The surface this nanobody covers is a patchwork of loops and helices, where acidic side chains lie among prolines and aromatic rings. It belongs to a glycine betaine ABC transporter substrate-binding protein from an unclassified Nocardioides. Every structure and outcome here is a computed prediction, with nothing measured.

The target sequence, possibly one domain of the protein: YMGKFPGDVVVVPEYVGGIVDFLNTTENGPEADRLTTTDADETIGNAQSLLEDKGITLLEPSEATDTNAFFVTQEYADSEGVSTLSDLEGKSVVLAAAPDCEDRPDCEGGLSEVYGIDVTKVLPLGFATDQTYQSVLDGESQLGLTSTTDGTLESQGLVLLEDDQSIQPAQNLVPAVSTEFLDENPEIAEPLEALMAALTTENLTELNGRMSVDREKPQDVARDFLESEGLL

The starting nanobody: QVQLQESGGGLVQAGGSLRLSCAASGSGFSMLTLGWYRQAPGKLRELVAAITSSRKTHYADSVKGRFTISRDNAKNTVYLQMNSLKAEDTAVYYCNAEDPRFSPPINYWGQGTQVTVSS

Folding the sequences together gives this model.
Amino acid sequence: YMGKFPGDVVVVPEYVGGIVDFLNTTENGPEADRLTTTDADETIGNAQSLLEDKGITLLEPSEATDTNAFFVTQEYADSEGVSTLSDLEGKSVVLAAAPDCEDRPDCEGGLSEVYGIDVTKVLPLGFATDQTYQSVLDGESQLGLTSTTDGTLESQGLVLLEDDQSIQPAQNLVPAVSTEFLDENPEIAEPLEALMAALTTENLTELNGRMSVDREKPQDVARDFLESEGLL
Amino acid sequence: QVQLQESGGGLVQAGGSLRLSCAASGSGFSMLTLGWYRQAPGKLRELVAAITSSRKTHYADSVKGRFTISRDNAKNTVYLQMNSLKAEDTAVYYCNAEDPRFSPPINYWGQGTQVTVSS
């Protein structure tokens, strides 16, 4: 459906950094200077000409974000007294993560170079895979890679460490709309932006957990959320 | 955006060989990290092999020296050459593509192909 937007598809949910990186890579190549920063408005501003050339308007982003996130067991967090990635400075960890994690500024590279964490080994078990979770639960790894909105962590006794020095790009949830469609249908902006204002990383994580852990249907979860926020 | 289709699974005798293929549709194949995972009944899905966009490879210890992952960017295809197959290699094998241009990365999975190694 990416080939259909804008076009046959006129509204898509996106993440700010994701759509900007996609457009920049597609138009300017994979070696282009990165336009994404840790600030959503700055990131959108950097990409304004790319967005205009593609006929895309980004409405007001949500505070809800979805980025790489790193987790430990609750037991490890308690015993080592850690709650942020800065708390791991100088500690040695084995990291279970994606195969391409080494040297990446938003993965092993940032952990070692910005946080000063001694990442002794990267186990390339995959992004947010069962094997990655199990490696941390078994103690083979201390640190694992997932997303900020993974709703399964609490039920497994796992906890995220805060990215307190901001190595992740801005990934606020945002409505991406065909500019032509928006011009013809300006009334769609208000409900989309009201939805974005109601979403937080915390409640998005809870909603994801209802689907992945409690196995509730997405439509029921969405309806309940919209009703609880007064958007129906 | 990326759709993956595995092929090449089947029944093979212990000590034999099999080559899995995974064809990807969509754009940007050359920038993806590609992998093969497998899942036996009652077990977790485990990484078998991965190959990055720069062609750096990783293998599970249980398959090192026997399996080879490769990619053909012109054909949008990743391969797993499996030699000296053992009964414990029996599993459903899944193709995975990870788009690291996103944070978190977008992951795509194939539907899987059965490999059965008889003794």

Numbering runs sequentially along each chain, without an antibody scheme. Each candidate is made from the parent, the best design so far, and compared with it.

What happens with Thr52→Ile + His58→Tyr in CDR2 and Ser103→Arg in CDR3? The candidate scores far below the parent. The original residues touch the target's Asp100, hydrogen-bond to its Pro99 backbone, and bond to its Asn68, Gln168 and Gln171, respectively. The mutant cannot be placed reliably, so there are no new contacts to explain the drop.

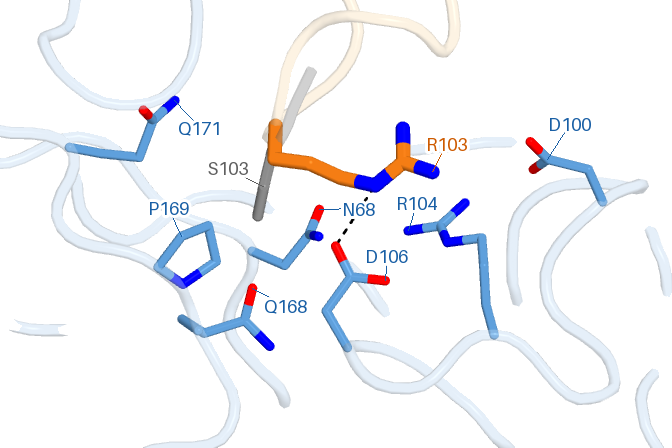
Ser103→Arg near target Asn68, Gln168 and Gln171, with the old side chain gray, the new one orange and target residues blue. Throughout, dashed lines are the polar contacts of just the one model drawn; only those that persist from model to model count as bonds in the text.

How does Ser30→Glu + Asp99→Arg + Pro100→Ala, in CDR1 and CDR3, fare? It is far superior by the score and becomes the parent. Neither Glu30 nor Arg99 contacts the target steadily, and Ala100 only grazes it. The binder shifts, however, bringing its Glu98 to the target's Phe127 backbone and its Arg101 against target Arg104. Perhaps removing the proline lets CDR3 settle differently.

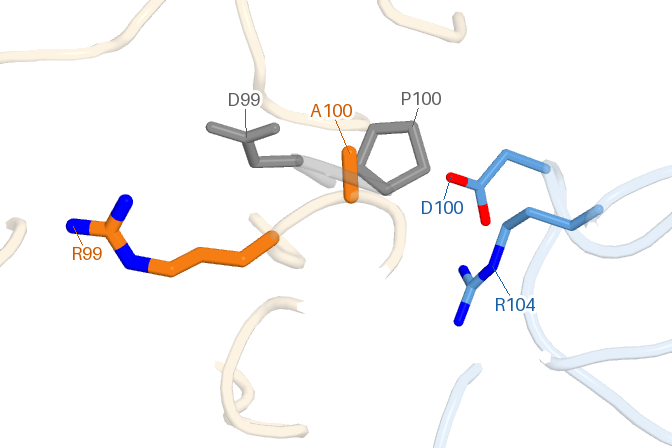
Pro100→Ala and Asp99→Arg with target Asp100 and Arg104.

What follows from Thr52→Asn + Ser103→Phe + Pro105→Leu? These mutations are expected to hurt badly. The new Phe103 lies against target Gly18, Ile19 and Phe22, and Leu105 meets target Phe127 and Leu145. But the binder moves, loosening position 52 from target Asp100 and losing packing at its own Thr33, Tyr37 and Leu44. Local hydrophobic gains may come at the wider interface's expense.

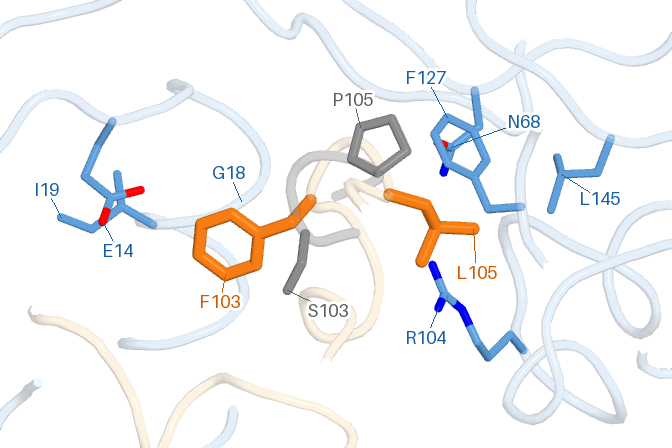
Pro105→Leu and Ser103→Phe with target Gly18, Ile19, Phe127 and Leu145.

Where does Thr52→Ile + Glu98→Gln + Phe102→Asp + Pro105→Asn land? It scores above the parent and replaces it. Where Phe102 rested against target Arg34, Asp102 forms a salt bridge, adding hydrogen bonds to target Thr36 and the Gly18 backbone. The Asn105 amide bonds to target Thr67 and Asn68, which proline's side chain cannot do. Ile52 extends its packing to target Pro99, and Gln98 removes a negative charge beside target Asp100. Any of these could contribute.

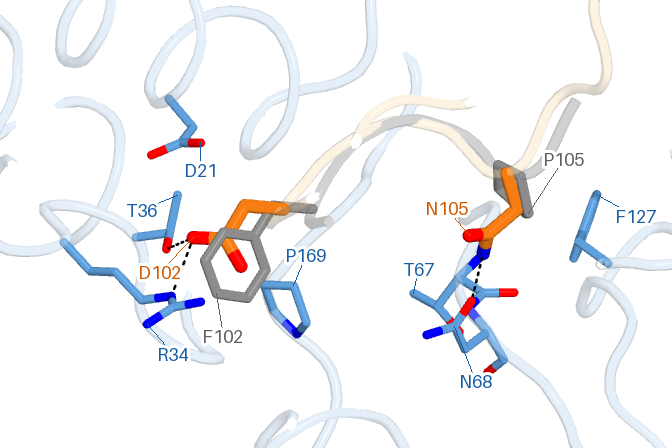
Phe102→Asp and Pro105→Asn with target Arg34, Thr36, Thr67 and Asn68.

What does Ala100→Tyr + Arg101→Leu + Asp102→Asn do within CDR3? The result is inferior by the score. Tyr100 keeps a backbone bond to target Arg104, but the binder shifts, and its neutral Leu101 and Asn102 give up the salt bridges to target Asp21 and Arg34. Losing that charge pairing is a plausible cause.

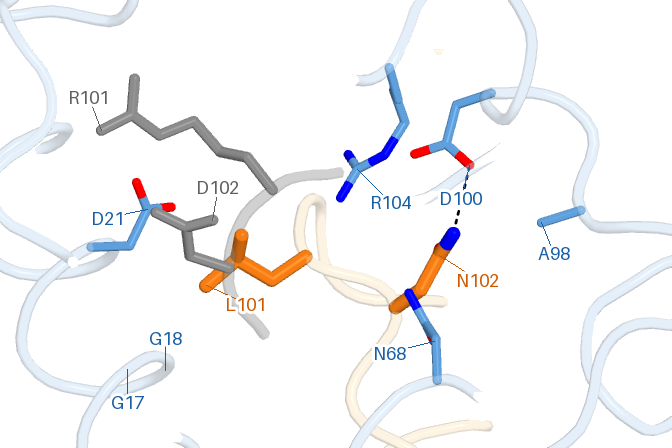
Asp102→Asn and Arg101→Leu near target Gly18, Asp21 and Asn68, with the old binder laid onto the new pose.

What about Gly28→Asp + Leu32→Phe + Ser53→Arg, in CDR1 and CDR2? This set is expected to help, and it is carried forward. Ser53 had no stable partner, whereas the longer, positive Arg53 pairs with target Glu31 and bonds to the target's Pro30 backbone. Asp28 settles against target Phe22, while Phe32 makes no lasting contact. The binder's Arg99 also now engages target Asp21 and Thr25, so some benefit may be indirect.

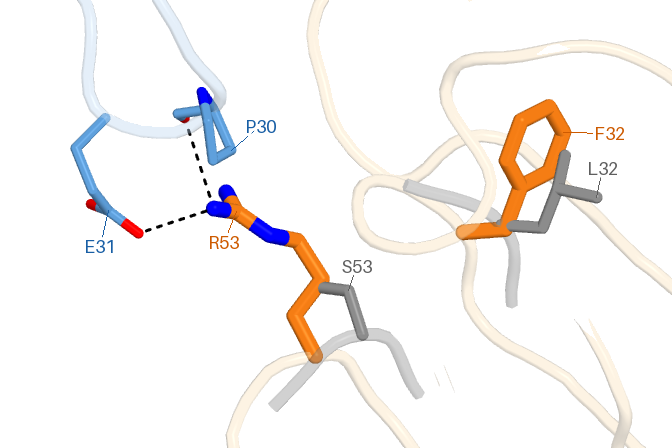
Ser53→Arg and Leu32→Phe with target Pro30 and Glu31.

How does Asp28→Gly + Ala100→Pro + Asp102→Phe + Asn107→Gln compare? It scores below the parent. Phe102 packs broadly but cannot form the salt bridge to target Arg34. In the shifted complex, Gly28 only brushes target Phe22, and Gln107 loses the bond to the target's Phe127 backbone. Extra packing apparently fails to replace these interactions.

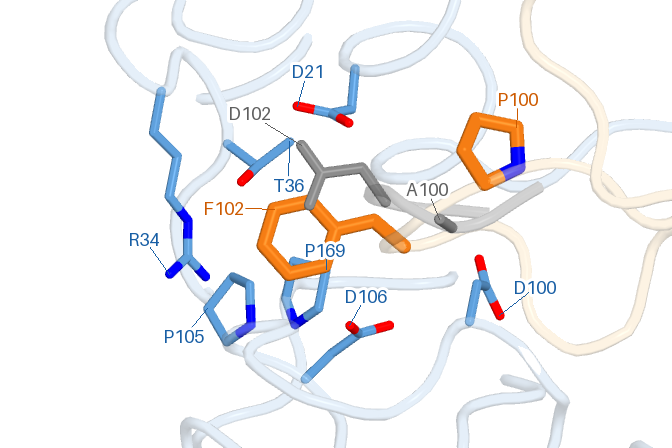
Asp102→Phe and Ala100→Pro with target Asp21, Arg34, Asp106 and Pro169.

What comes of Met31→Tyr + Ile52→Thr + Pro104→His, one mutation in each CDR? By the score, the candidate is inferior. Tyr31 and His104 add hydrogen bonds to target Thr25 and Asp66, respectively. Meanwhile, the smaller Thr52 gives up packing against target Pro99, as does the binder's Gln98 against target Phe127. New hydrogen bonds do not guarantee a gain.

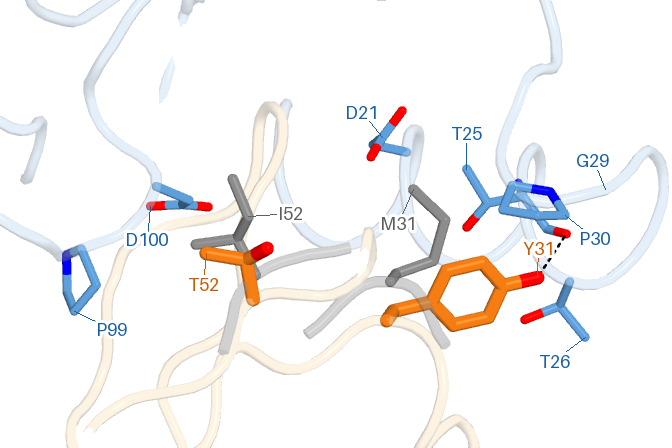
Met31→Tyr and Ile52→Thr with target Thr25, Pro30, Pro99 and Asp100.

And if CDR3 takes Gln98→Glu + Arg101→Leu + Asp102→Thr + Ile106→Ser? The design scores far below its parent. Leu101 still touches target Asp21, and Thr102 bonds to target Gln171, but both salt bridges from these positions vanish. The binder also moves, breaking the bond between its Thr33 and target Asp100. The charged pair may help hold the whole binder in place.

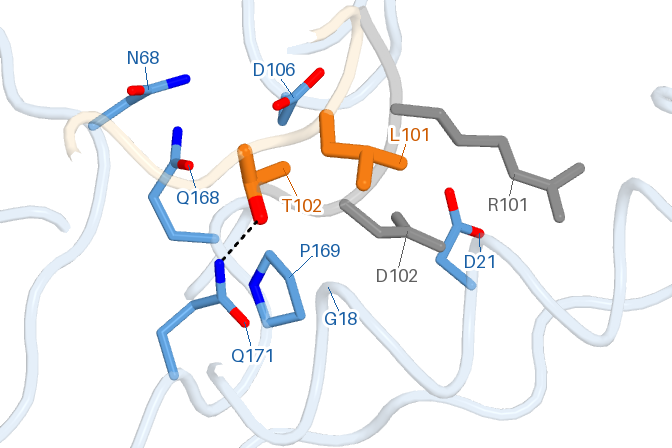
Asp102→Thr and Arg101→Leu near target Asp21, Pro169 and Gln171, with the old binder laid onto the new pose.

What is the effect of Asp28→Glu + Arg101→Gln + Asp102→Asn? It is expected to hurt. Glu28 stays against target Phe22, and Asn102 keeps the backbone bonds to target Gly18 and Gln171. Yet the amides lose the salt bridges to target Asp21 and Arg34 and the bond to target Thr36, suggesting that polarity here is a poor substitute for charge.

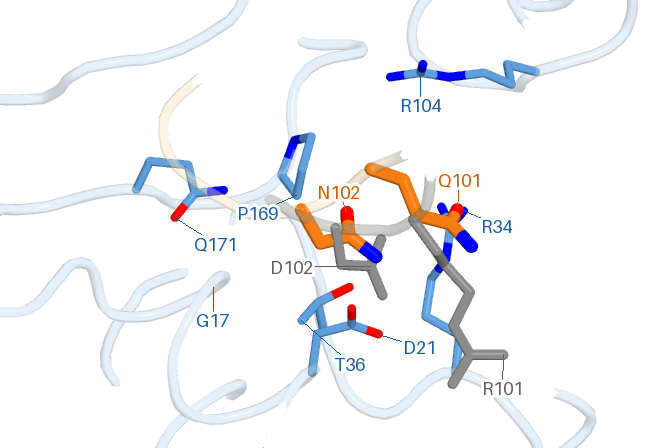
Asp102→Asn and Arg101→Gln with target Asp21, Arg34, Thr36 and Gln171.

How does the design respond to Ala50→Ile + Arg99→Trp + Asn105→Gln? It is far inferior by the score. Ile50 touches target Pro99, as alanine did. Trp99 finds target Phe22 but forfeits arginine's bonds to target Asp21 and Thr25, while the longer Gln105 leaves target Asp66 for target Asn68, Asp100 and Phe127. Either exchange could be costly.

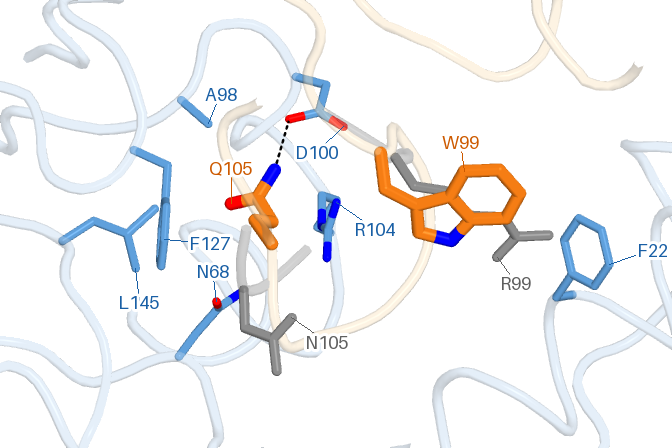
Asn105→Gln and Arg99→Trp with target Phe22, Asn68, Asp100 and Phe127.

What should we expect from Thr33→Trp + Arg53→Phe + Asn105→Lys? This candidate scores far below the parent. Lys105 gains a salt bridge to target Asp66, but Phe53 loses hold of target Pro30 and Glu31. As the binder shifts, bulky Trp33 sits by target Thr25 and Pro30, abandoning threonine's contacts with target Pro99 and Asp100. These losses probably outweigh the new charge pair.

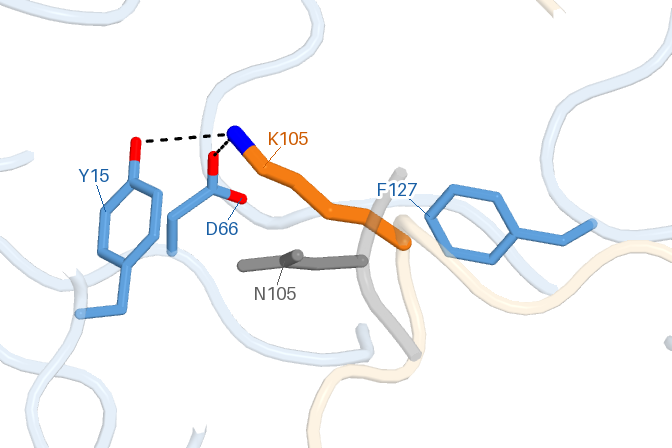
Asn105→Lys with target Tyr15, Asp66 and Phe127.

Where does His58→Met + Gln98→Leu + Arg99→Lys + Ala100→Asp stand? It is inferior to the parent by the score. Met58 and Leu98 preserve packing, but methionine lacks histidine's bond to the target's Pro99 backbone. Lys99, though still positive, does not keep arginine's hold on target Asp21 and Thr25. The binder's new Asp100 also lies near the target's own Asp100, where repulsion is likely.

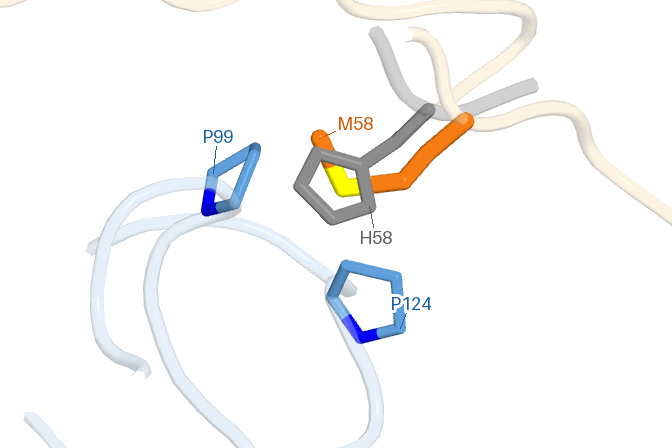
His58→Met with target Pro99 and Pro124.

What does Ser27→Ile + Ile52→Phe + Ala100→Met bring? The combination is expected to hurt greatly. Ile27 hardly reaches the target, Phe52 keeps isoleucine's partners, and Met100 adds packing against target Ala98 and Arg104. These contacts do not explain the drop, although elsewhere CDR1 loses packing against target Pro30.

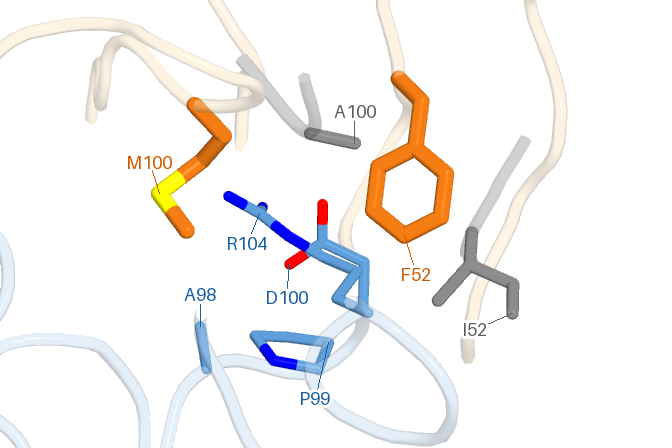
Ala100→Met and Ile52→Phe with target Ala98, Pro99, Asp100 and Arg104.

How does His58→Arg + Ser103→Glu + Pro104→Leu turn out? It scores below the parent. Glu103 and Leu104 make closer contacts, with target Gly18 and Tyr15. Arg58 keeps the bond to target Pro99 and pairs with target Glu102, but the binder's Lys56 loses that same partner. The new salt bridge may merely replace an old one.

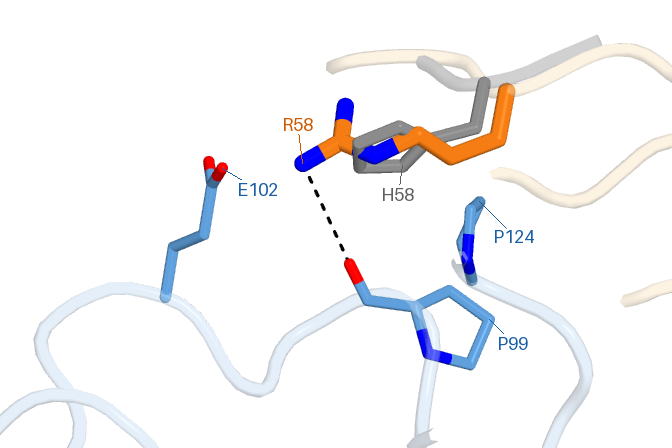
His58→Arg with target Pro99, Glu102 and Pro124.

What of Ser27→Val + Glu30→Val + His58→Glu? By the score, it is far inferior. Neither valine holds a contact, and CDR1 loses its packing against target Pro30. Glu58 only skims target Pro99 and Pro124, without histidine's hydrogen bond. Its negative charge may also be unwelcome near target Glu102.

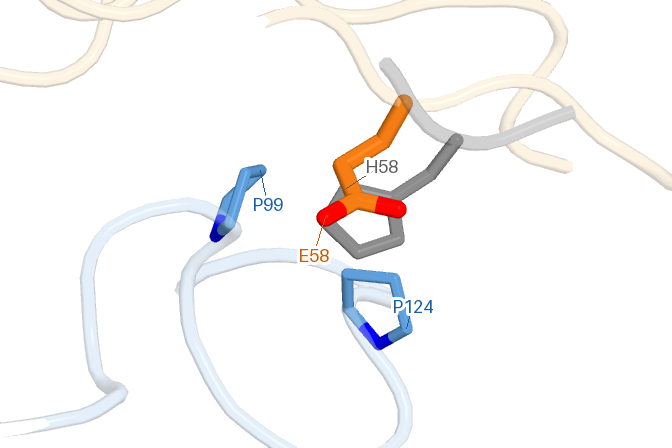
His58→Glu with target Pro99 and Pro124.

The best design is therefore the parent formed by Gly28→Asp + Leu32→Phe + Ser53→Arg, which inherits Ser30→Glu + Asp99→Arg + Pro100→Ala and Thr52→Ile + Glu98→Gln + Phe102→Asp + Pro105→Asn. It scores far above the start, and its interface is predicted with confidence.

Its sequence: QVQLQESGGGLVQAGGSLRLSCAASGSDFEMFTLGWYRQAPGKLRELVAAIIRSRKTHYADSVKGRFTISRDNAKNTVYLQMNSLKAEDTAVYYCNAQRARDSPNINYWGQGTQVTVSS

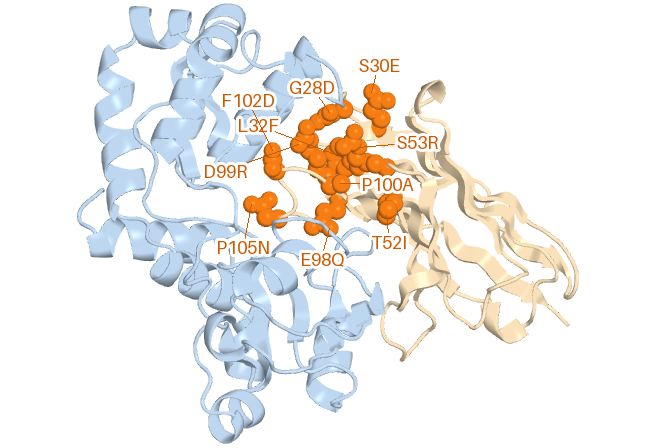
The final complex, with the target pale blue, the binder pale orange and side chains that differ from the start as orange spheres.

Because mutations always come in groups, preferences at single positions remain inferences. In CDR3, the predictions favor complementary charges: arginines at 99 and 101 facing target Asp21, and aspartate at 102 facing target Arg34 and Thr36. They also favor a small alanine at 100 and short amides at 105 and 107, bonding to the target backbone at Asp66 and Phe127.

Around target Pro99 and Asp100, the favored binder combines polar Thr33 and His58 with nonpolar Ala50 and Ile52. Its positive Arg53 and Lys56 meet target Glu31 and Glu102, its CDR1 rests on target Phe22 and Pro30, and its framework leucines at 44 and 47 contact the target helix around Gln131. The predictions disfavor combinations that neutralize binder positions 101 and 102, replace His58 or Arg99, or add bulky side chains at the cost of established polar contacts.